Tuning a nanobody against a Reinekea c-type cytochrome

A tryptophan, with a proline right behind it, marks one of the loops of our target, a c-type cytochrome from Reinekea sp. The binder is a 118-residue nanobody. All structures and outcomes here come from a structural model, so they are plausible predictions that no experiment has checked.

Target: MKFLKFCSVLLTLSWLSLANGAMADNNGEVLYNQYCSVCHGVIGQGDDRWPGLNDTGDMTAPPHNEKGHTWRHSSDDLVKMTLMGYRDPYNATEILTMPAYEGLLTEHQVLSIIEHIKSWWTPDQIENQRKLNQ

Starting nanobody: QVQLQESGGGLVQAGGSLRLSCAGSGRTFSGMVYAWFRQAPGKEREFVSSINHDDSETVYRDSVKGRFTIARDNAANAVYLQMNSLKPEDTAVYYCAALDFQPIIMYWGQGTQVTVSS

The predicted pose of the binder on its target:
């Protein structure tokens, strides 16, 4: 009677925690808007100055929609670029031009963001990226 | 494919002026962003100014605003940097750069020395 009730309460709490975490972690559109849209635009349009440089000489954030180049990279390369970030080679600061998201986003969350980004691509662009993933 | 050649560097007294030129040659001149960078001894290369492909936007680092002017002459395949009110802090090797966005490629010139004496 006493041990069975205690075990049932623990199992119930474990289930609730897992369900909440999984729902929050899987929405590519929400994650894109939280982490990506400030630089790349809510509809993936990129920086208004693209193609161009900002006043520190860094490349402005490119479009992720059909007007950009994102569909020319494999999903594995996009995951690496997102988790590791990068610094433009002529940037004199030690600050990354695109932030590193390792420790903030998992690979699965980045793949969910990529699925949201793909909703903006043409059928030919989707097919091109599908071939790169093979 | 694209070759860039700077000229116009030299020795000048503080408060003086120089005009740098960057001659482009090769397949494509239009459609690129042109920029000037500089590198002082013991420092990393730093951005100075840029001009977009259609001259609609120029960008300057804060320390040169009002003193330096970038200009582009598509008929001559050339980019210029007019440098006025020069300071000893402007002493550097100045590099012309061209940025293509399709594909993303950065082309560099060889550099021209600018020395500003007090």
């Amino acid at each position: 009677m006493k041990f069975l009730k205690f075990c049932s309460v623990l199992l119930t709490l474990s289930w609730l925690s897992l369900a909440n975490g999984a729902m929050a972690d899987n929405n590519g559109e929400v994650l894109y808007n939280q982490y990506c849209s400030v630089c790349h635009g809510v509809i993936g349009q990129g920086d208004d100055r693209w193609p161009g440089l900002n006043d520190t000489g860094d490349m402005t954030a490119p479009p992720h929609n059909e007007k950009g180049h994102t569909w020319r990279h494999s999903s594995d390369d996009l995951v690496k670029m997102t988790l590791m970030g990068y610094r433009d080679p002529y940037n004199a600061t030690e600050i990354l031009t695109m932030p590193a998201y390792e420790g903030l986003l998992t690979e699965h969350q980045v793949l969910s963001i990529i699925e949201h980004i793909k909703s903006w691509w043409t059928p030919d662009q989707i097919e091109n990226q599908r071939k790169l993933n093979q | 494919q694209v070759q860039l050649q700077e000229s116009g560097g030299g020795l000048v007294q503080a408060g003086g002026s120089l005009r740098l030129s960057c001659a482009g040659s090769g397949r494509t001149f239009s459609g690129m962003v042109y920029a000037w960078f500089r590198q002082a001894p013991g420092k990393e290369r730093e951005f100075v100014s840029s001009i977009n492909h259609d001259d609609s936007e120029t960008v300057y680092r804060d320390s040169v605003k009002g003193r330096f002017t970038i200009a582009r002459d598509n008929a001559a395949n050339a980019v210029y940097l007019q440098m006025n009110s020069l300071k000893p802090e402007d002493t550097a090797v100045y590099y012309c750069a061209a940025l293509d966005f399709q594909p993303i490629i950065m082309y560099w010139g060889q550099g021209t020395q600018v020395t500003v004496s007090s």

Numbering is sequential along each chain, with no antibody scheme applied. Each mutant is built on the best design so far, which I'll call the working design.

1. Introduced together into the binder's CDR3, F101P, Q102R and I104F give a predicted affinity that is compromised. Neither the starting design nor this mutant docks convincingly, so there are no contacts to explain the drop. The starting sequence remains the working design.

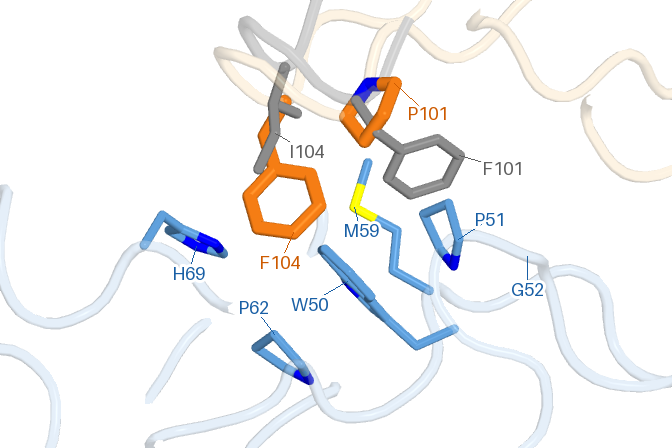
I104F and F101P near target Trp50, Met59 and His69, with old side chains in gray, new ones in orange and target residues in blue. Here and below, any dashes link polar atoms that lie close in one sampled model; the description keeps to bonds found in a majority of the models.

2. Q102D, I104P and M106Y, all in CDR3, versus the working design: stronger, as modelled. A credible complex now appears. Asp102 lies against the target's helical His69 and Arg72 and forms a salt bridge with the arginine. Pro104 rests on target Met59, while Tyr106 touches Met59, Asp88 and Tyr90 and hydrogen bonds to Asp88. A charge pair and a ring with a polar tip plausibly fix the loop in place, though their contributions can't be separated. All three changes are kept.

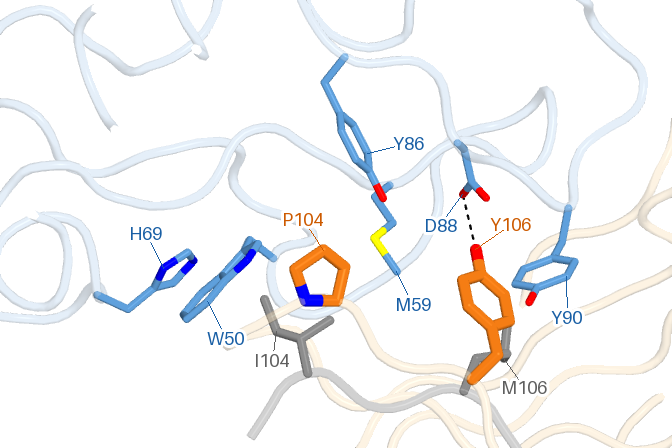
M106Y and I104P with target Met59, Tyr86, Asp88 and Tyr90.

3. Should M32L (CDR1), S56G (CDR2) and L99V (CDR3) be adopted, the target is predicted to be held more tightly. Positions 32 and 56 make no lasting contact before or after. Leu99 touched target Leu53, and the shorter, branched Val99 meets both Leu53 and Met59. Elsewhere, binder Val33 gains contact with Leu53 as Phe47 and Ser50 lose it, and framework Arg45 settles against target Tyr90 with a backbone hydrogen bond. This suggests a reseating on the hydrophobic patch, and the mutant becomes the working design.

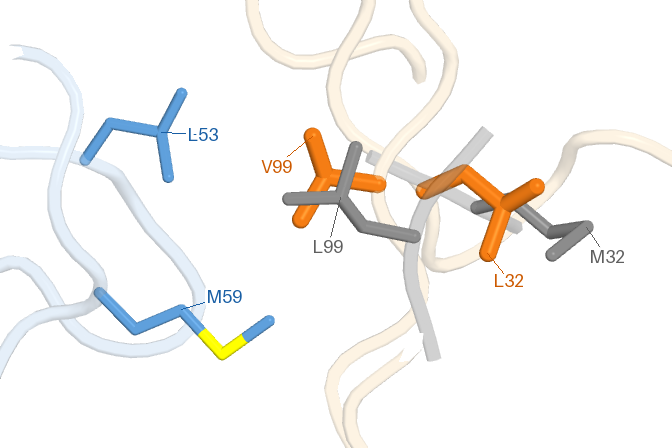
L99V and M32L, shown with target Leu53 and Met59.

4. Following V33Q (CDR1), V59T (CDR2) and Y106W (CDR3), computed affinity decreases relative to the working design. Gln33 trades valine's nonpolar contact with target Leu53 for one with Gly52, while Thr59 touches target Asp55 just as valine did. Trp106 still finds Met59 and Pro89 and adds Leu53, but it loses Tyr90 and the tyrosine's hydrogen bonds to Asp88 and the Gly57 backbone. Framework links to target Gly57 and Tyr90 also go. A larger ring may be poor compensation for that hydroxyl, and the changes are dropped.

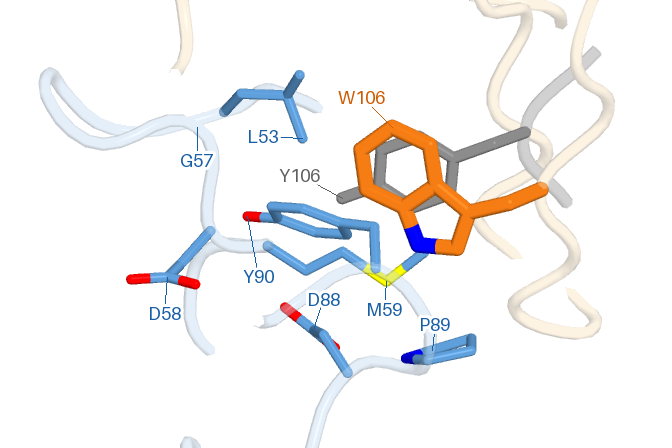
Y106W among target Leu53, Gly57, Met59, Asp88, Pro89 and Tyr90.

5. The mutant with A35I (CDR1) and D102N (CDR3) is predicted to be a far worse binder than the working design. The model can no longer place it reliably. Asparagine keeps roughly the shape of Asp102 but lacks the charge that paired with target Arg72, which is a likely cause. However, Ala35 only grazed target Leu53, and a bulkier isoleucine there could also disturb the fit. Neither change is kept.

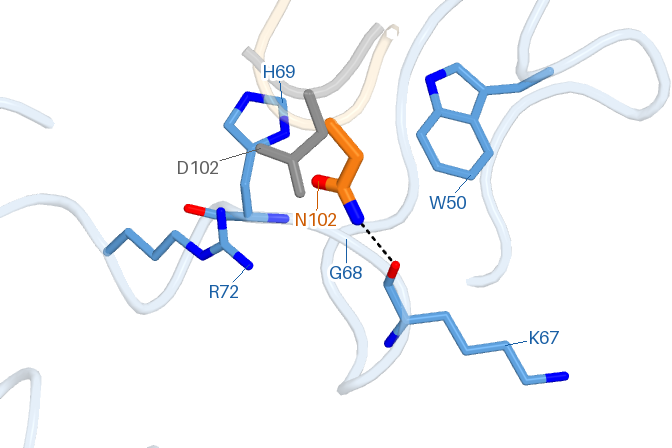
D102N near target Trp50, His69 and Arg72.

6. If V33L (CDR1), S50N (CDR2) and Y106I (CDR3) are engineered in, the target is expected to find the binder a much looser partner. No dependable binding mode remains. Isoleucine cannot supply Tyr106's ring or its hydrogen bonds to target Gly57 and Asp88. The other two changes enlarge side chains beside target Leu53, so crowding may contribute. The working design stands.

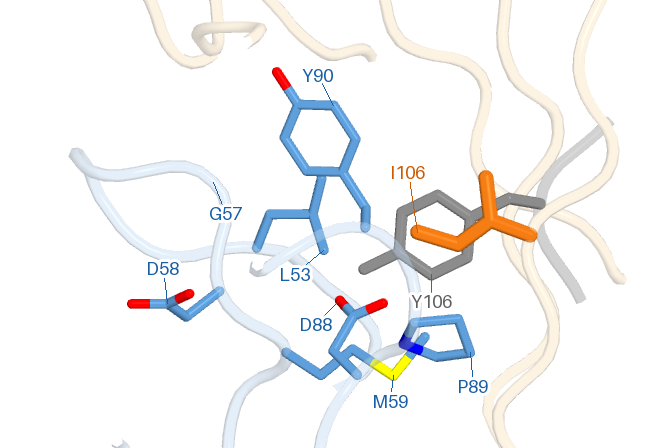
Y106I with target Gly57, Met59, Asp88, Pro89 and Tyr90.

7. Put into the binder, N52W (CDR2) with F101L and D102L (CDR3) gives a modelled affinity that is severely compromised. The docking turns uncertain, so we can only consider what was removed. Asn52 hydrogen bonded to the backbone of target Pro51, Phe101 lay across the target's Trp50 to Leu53 stretch and Met59, and Asp102 paired with Arg72. Leucines offer neither the broad flat face nor the charge, which may explain the loss. All three are discarded.

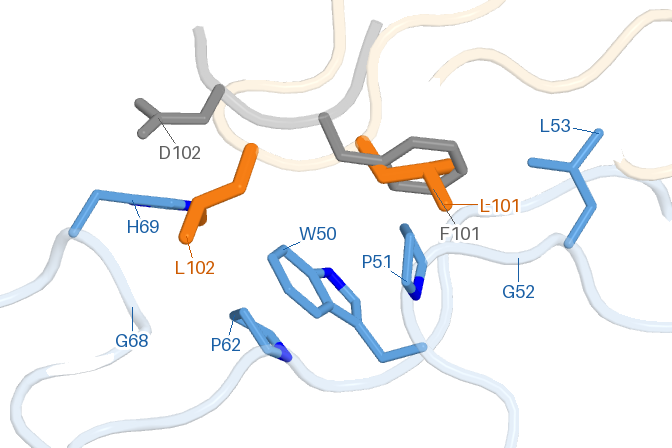
F101L and D102L, overlaid on the earlier design's pose, near target Trp50, Pro51, Leu53 and His69.

8. S50Y (CDR2) plus I105F (CDR3) against the working design: weaker, by prediction. Binder Ser50 hardly reached target Leu53, whereas Tyr50 sits against Gly52 and Leu53 and hydrogen bonds to the Leu53 backbone. Phe105 skims target Met59, as isoleucine did, and also Tyr90. Even a close approach of like charges, binder Asp62 to target Asp55, disappears. The contacts look favorable and don't account for this result, but the pair is left behind.

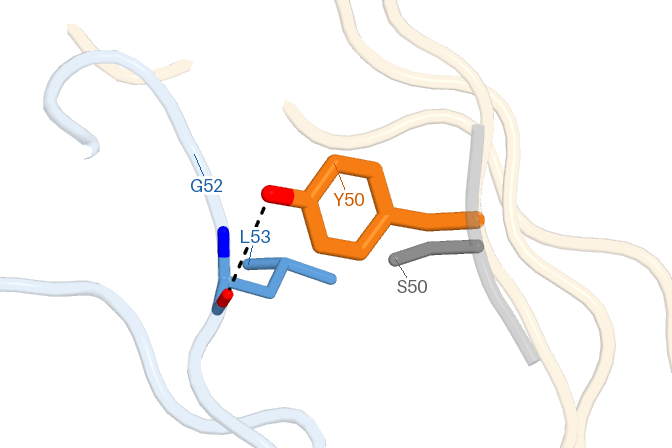
S50Y beside target Gly52 and Leu53.

9. With V33S (CDR1), F101V and D102Y (both CDR3) adopted, the target would be held far more weakly, according to the model. The mutant has no trustworthy placement. Serine and valine reduce the nonpolar surface that binder positions 33 and 101 offered to target Leu53 and its loop, and tyrosine cannot form a salt bridge with Arg72. Any of these could be responsible, and none is retained.

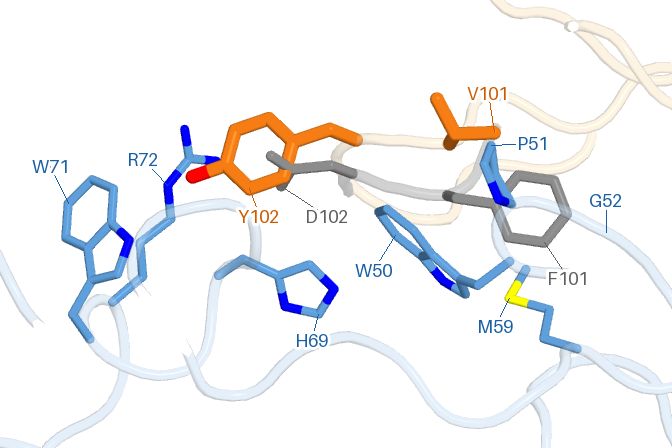
F101V and D102Y, superposed on the earlier design's pose, with target Trp50, Met59, His69 and Arg72.

10. After S50Y (CDR2), F101Y and P104Q (both CDR3), predicted affinity falls sharply from that of the working design. Again there is no clear docking. Tyr50 still allowed a complex in mutant 8, which points suspicion at the CDR3 changes or the combination. Tyr101 brings a hydroxyl to a largely nonpolar contact, and Gln104 replaces a rigid ring on target Met59 with a flexible polar chain. The working design stays as it is.

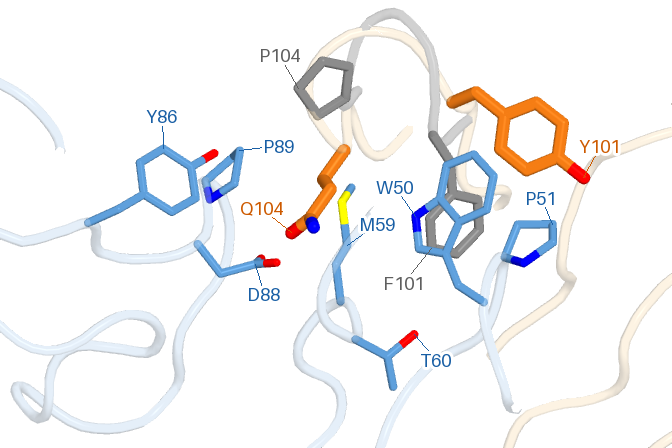
F101Y and P104Q, placed on the earlier design's pose, near target Trp50, Pro51, Met59 and Tyr86.

11. The mutant carrying N52L (CDR2), V99I and Y106L (both CDR3) is modelled as a much poorer binder than the working design. Its position on the target is unresolved. The leucines cannot reproduce the side-chain hydrogen bonds from Asn52 to target Pro51 or from Tyr106 to Gly57 and Asp88, and Ile99 adds bulk beside Leu53 and Met59. As with isoleucine, an aliphatic residue at 106 seems a poor stand-in, although it isn't tested alone. These changes are dropped.

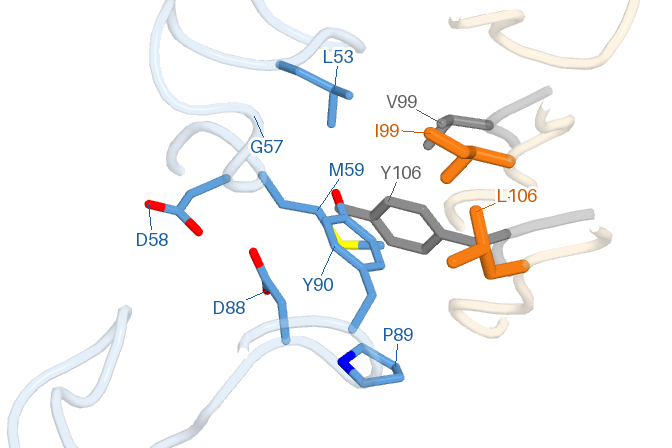
Y106L and V99I with target Leu53, Gly57, Met59, Asp88 and Tyr90.

12. Engineer in Y34L (CDR1) and H53P (CDR2), and the target is predicted to find the binder a tighter partner. Position 34 has no stable target contact either way. His53 had none, but Pro53 now rests against target Pro51, a small nonpolar pairing that may also stiffen CDR2. Binder Ser50 regains target Leu53, Asp102 hydrogen bonds to His73, and Pro104 reaches Tyr86. The Asp62 approach to target Asp55 goes, as do Arg45's packing on Tyr90 and Asn52's bond to Pro51, so that bond appears dispensable. Both changes carry forward.

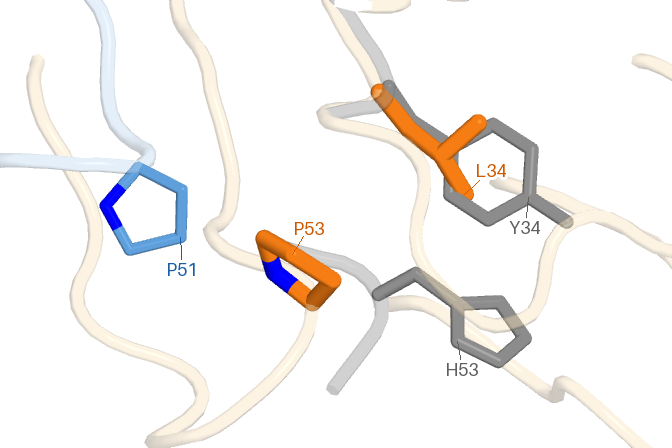
H53P and Y34L, with the old binder overlaid on the new pose, and target Pro51.

13. Introduced into this binder, S50T (CDR2) with D102T and Y106I (CDR3) gives a computed affinity that is greatly reduced. The model finds no convincing complex. Thr102 lacks the charge for target Arg72, and Ile106 cannot hydrogen bond to Asp88 or the Gly57 and Met59 backbones. Losing both polar anchors is a likelier explanation than the extra methyl of Thr50 beside target Leu53. The working design is unchanged.

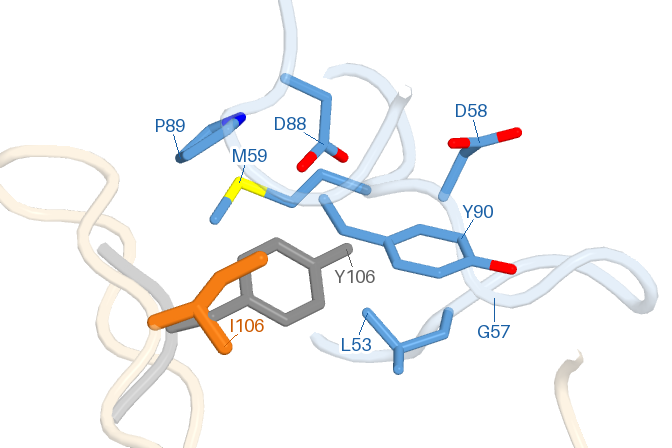
Y106I, mapped onto the earlier design's pose, with target Gly57, Met59, Asp88 and Tyr90.

14. D55G (CDR2), P103I and I105R (both CDR3) versus the working design: stronger, in the prediction. Binder position 55 stays out of steady contact. Ile103 brushes target Met81 where proline made no lasting contact, and Arg105 skims Met59 and Tyr86 where isoleucine skimmed Met59 and Pro89. Binder Phe101 picks up packing with Gly52 and Leu53 and Arg45 returns to Tyr90, while Asp102 loses a hydrogen bond to His73. The benefit may be indirect, through loop shape or a more positive binder facing several target aspartates. All three are kept.

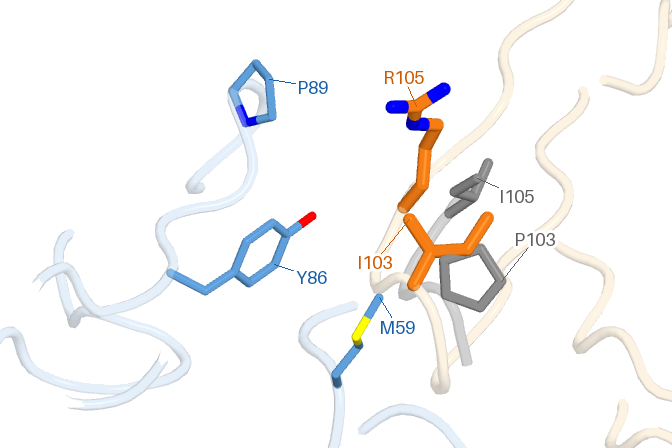
I105R and P103I with target Met59, Tyr86 and Pro89.

15. Should P104L and R105D be adopted in CDR3, the predicted hold on the target becomes far weaker. Leu104 and Asp105 both keep some contact with target Met59 but lose Tyr86. Their neighbors suffer too: Phe101 leaves target Thr60, Asp102 loses its backbone bond to His73, and Tyr106 loses its bond to the Met59 backbone. Proline may have been bracing the loop, and the reversed charge may suit this acidic region poorly. Neither change is kept.

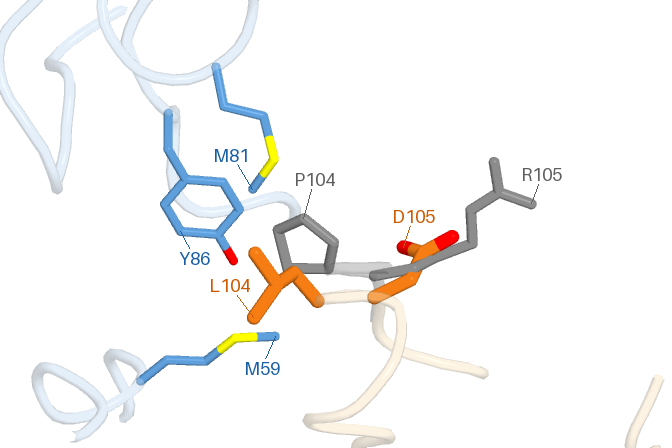
P104L and R105D with target Met59, Met81 and Tyr86.

The best design overall is mutant 14, which combines the changes from mutants 2, 3, 12 and 14. It is predicted to bind far better than the start, with a confidently modelled interface.

Final nanobody: QVQLQESGGGLVQAGGSLRLSCAGSGRTFSGLVLAWFRQAPGKEREFVSSINPDGGETVYRDSVKGRFTIARDNAANAVYLQMNSLKPEDTAVYYCAAVDFDIPRYYWGQGTQVTVSS

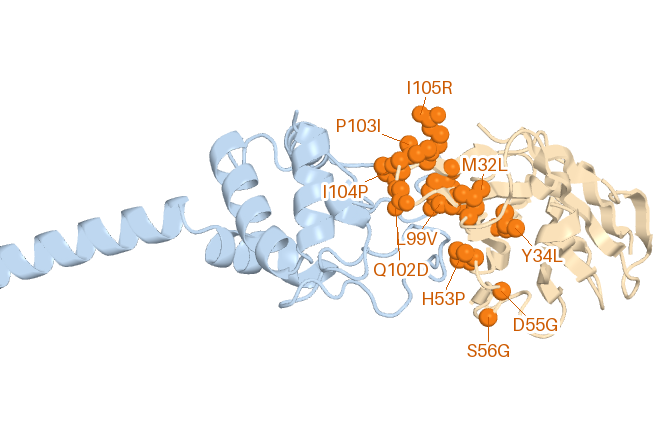
The whole final complex, with the target in pale blue, the binder in pale orange and side chains that differ from the start as orange spheres.

So what does this target want? The predictions favor an interface led by CDR3. That means Phe101 across target Trp50 to Leu53, Met59 and Thr60, an acidic Asp102 at Arg72 and His69, a rigid Pro104 on Met59 and Tyr86, and Tyr106 hydrogen bonding to the target backbone at Gly57 and Met59. Around that core they favor compact side chains: Val33, Ser50 and Val99 on target Leu53, and Pro53 on target Pro51. Binder Phe37, Arg45 and Trp108 meet target Tyr90, while Phe47 and Val59 meet target Asp55.

They disfavor removing the charge at 102, replacing Phe101 or Tyr106 even with other aromatics, adding bulk at 50, and giving up Pro104, notably alongside an acid at 105. Every mutant combines several changes, so these preferences are inferred from patterns and none is established for a single position.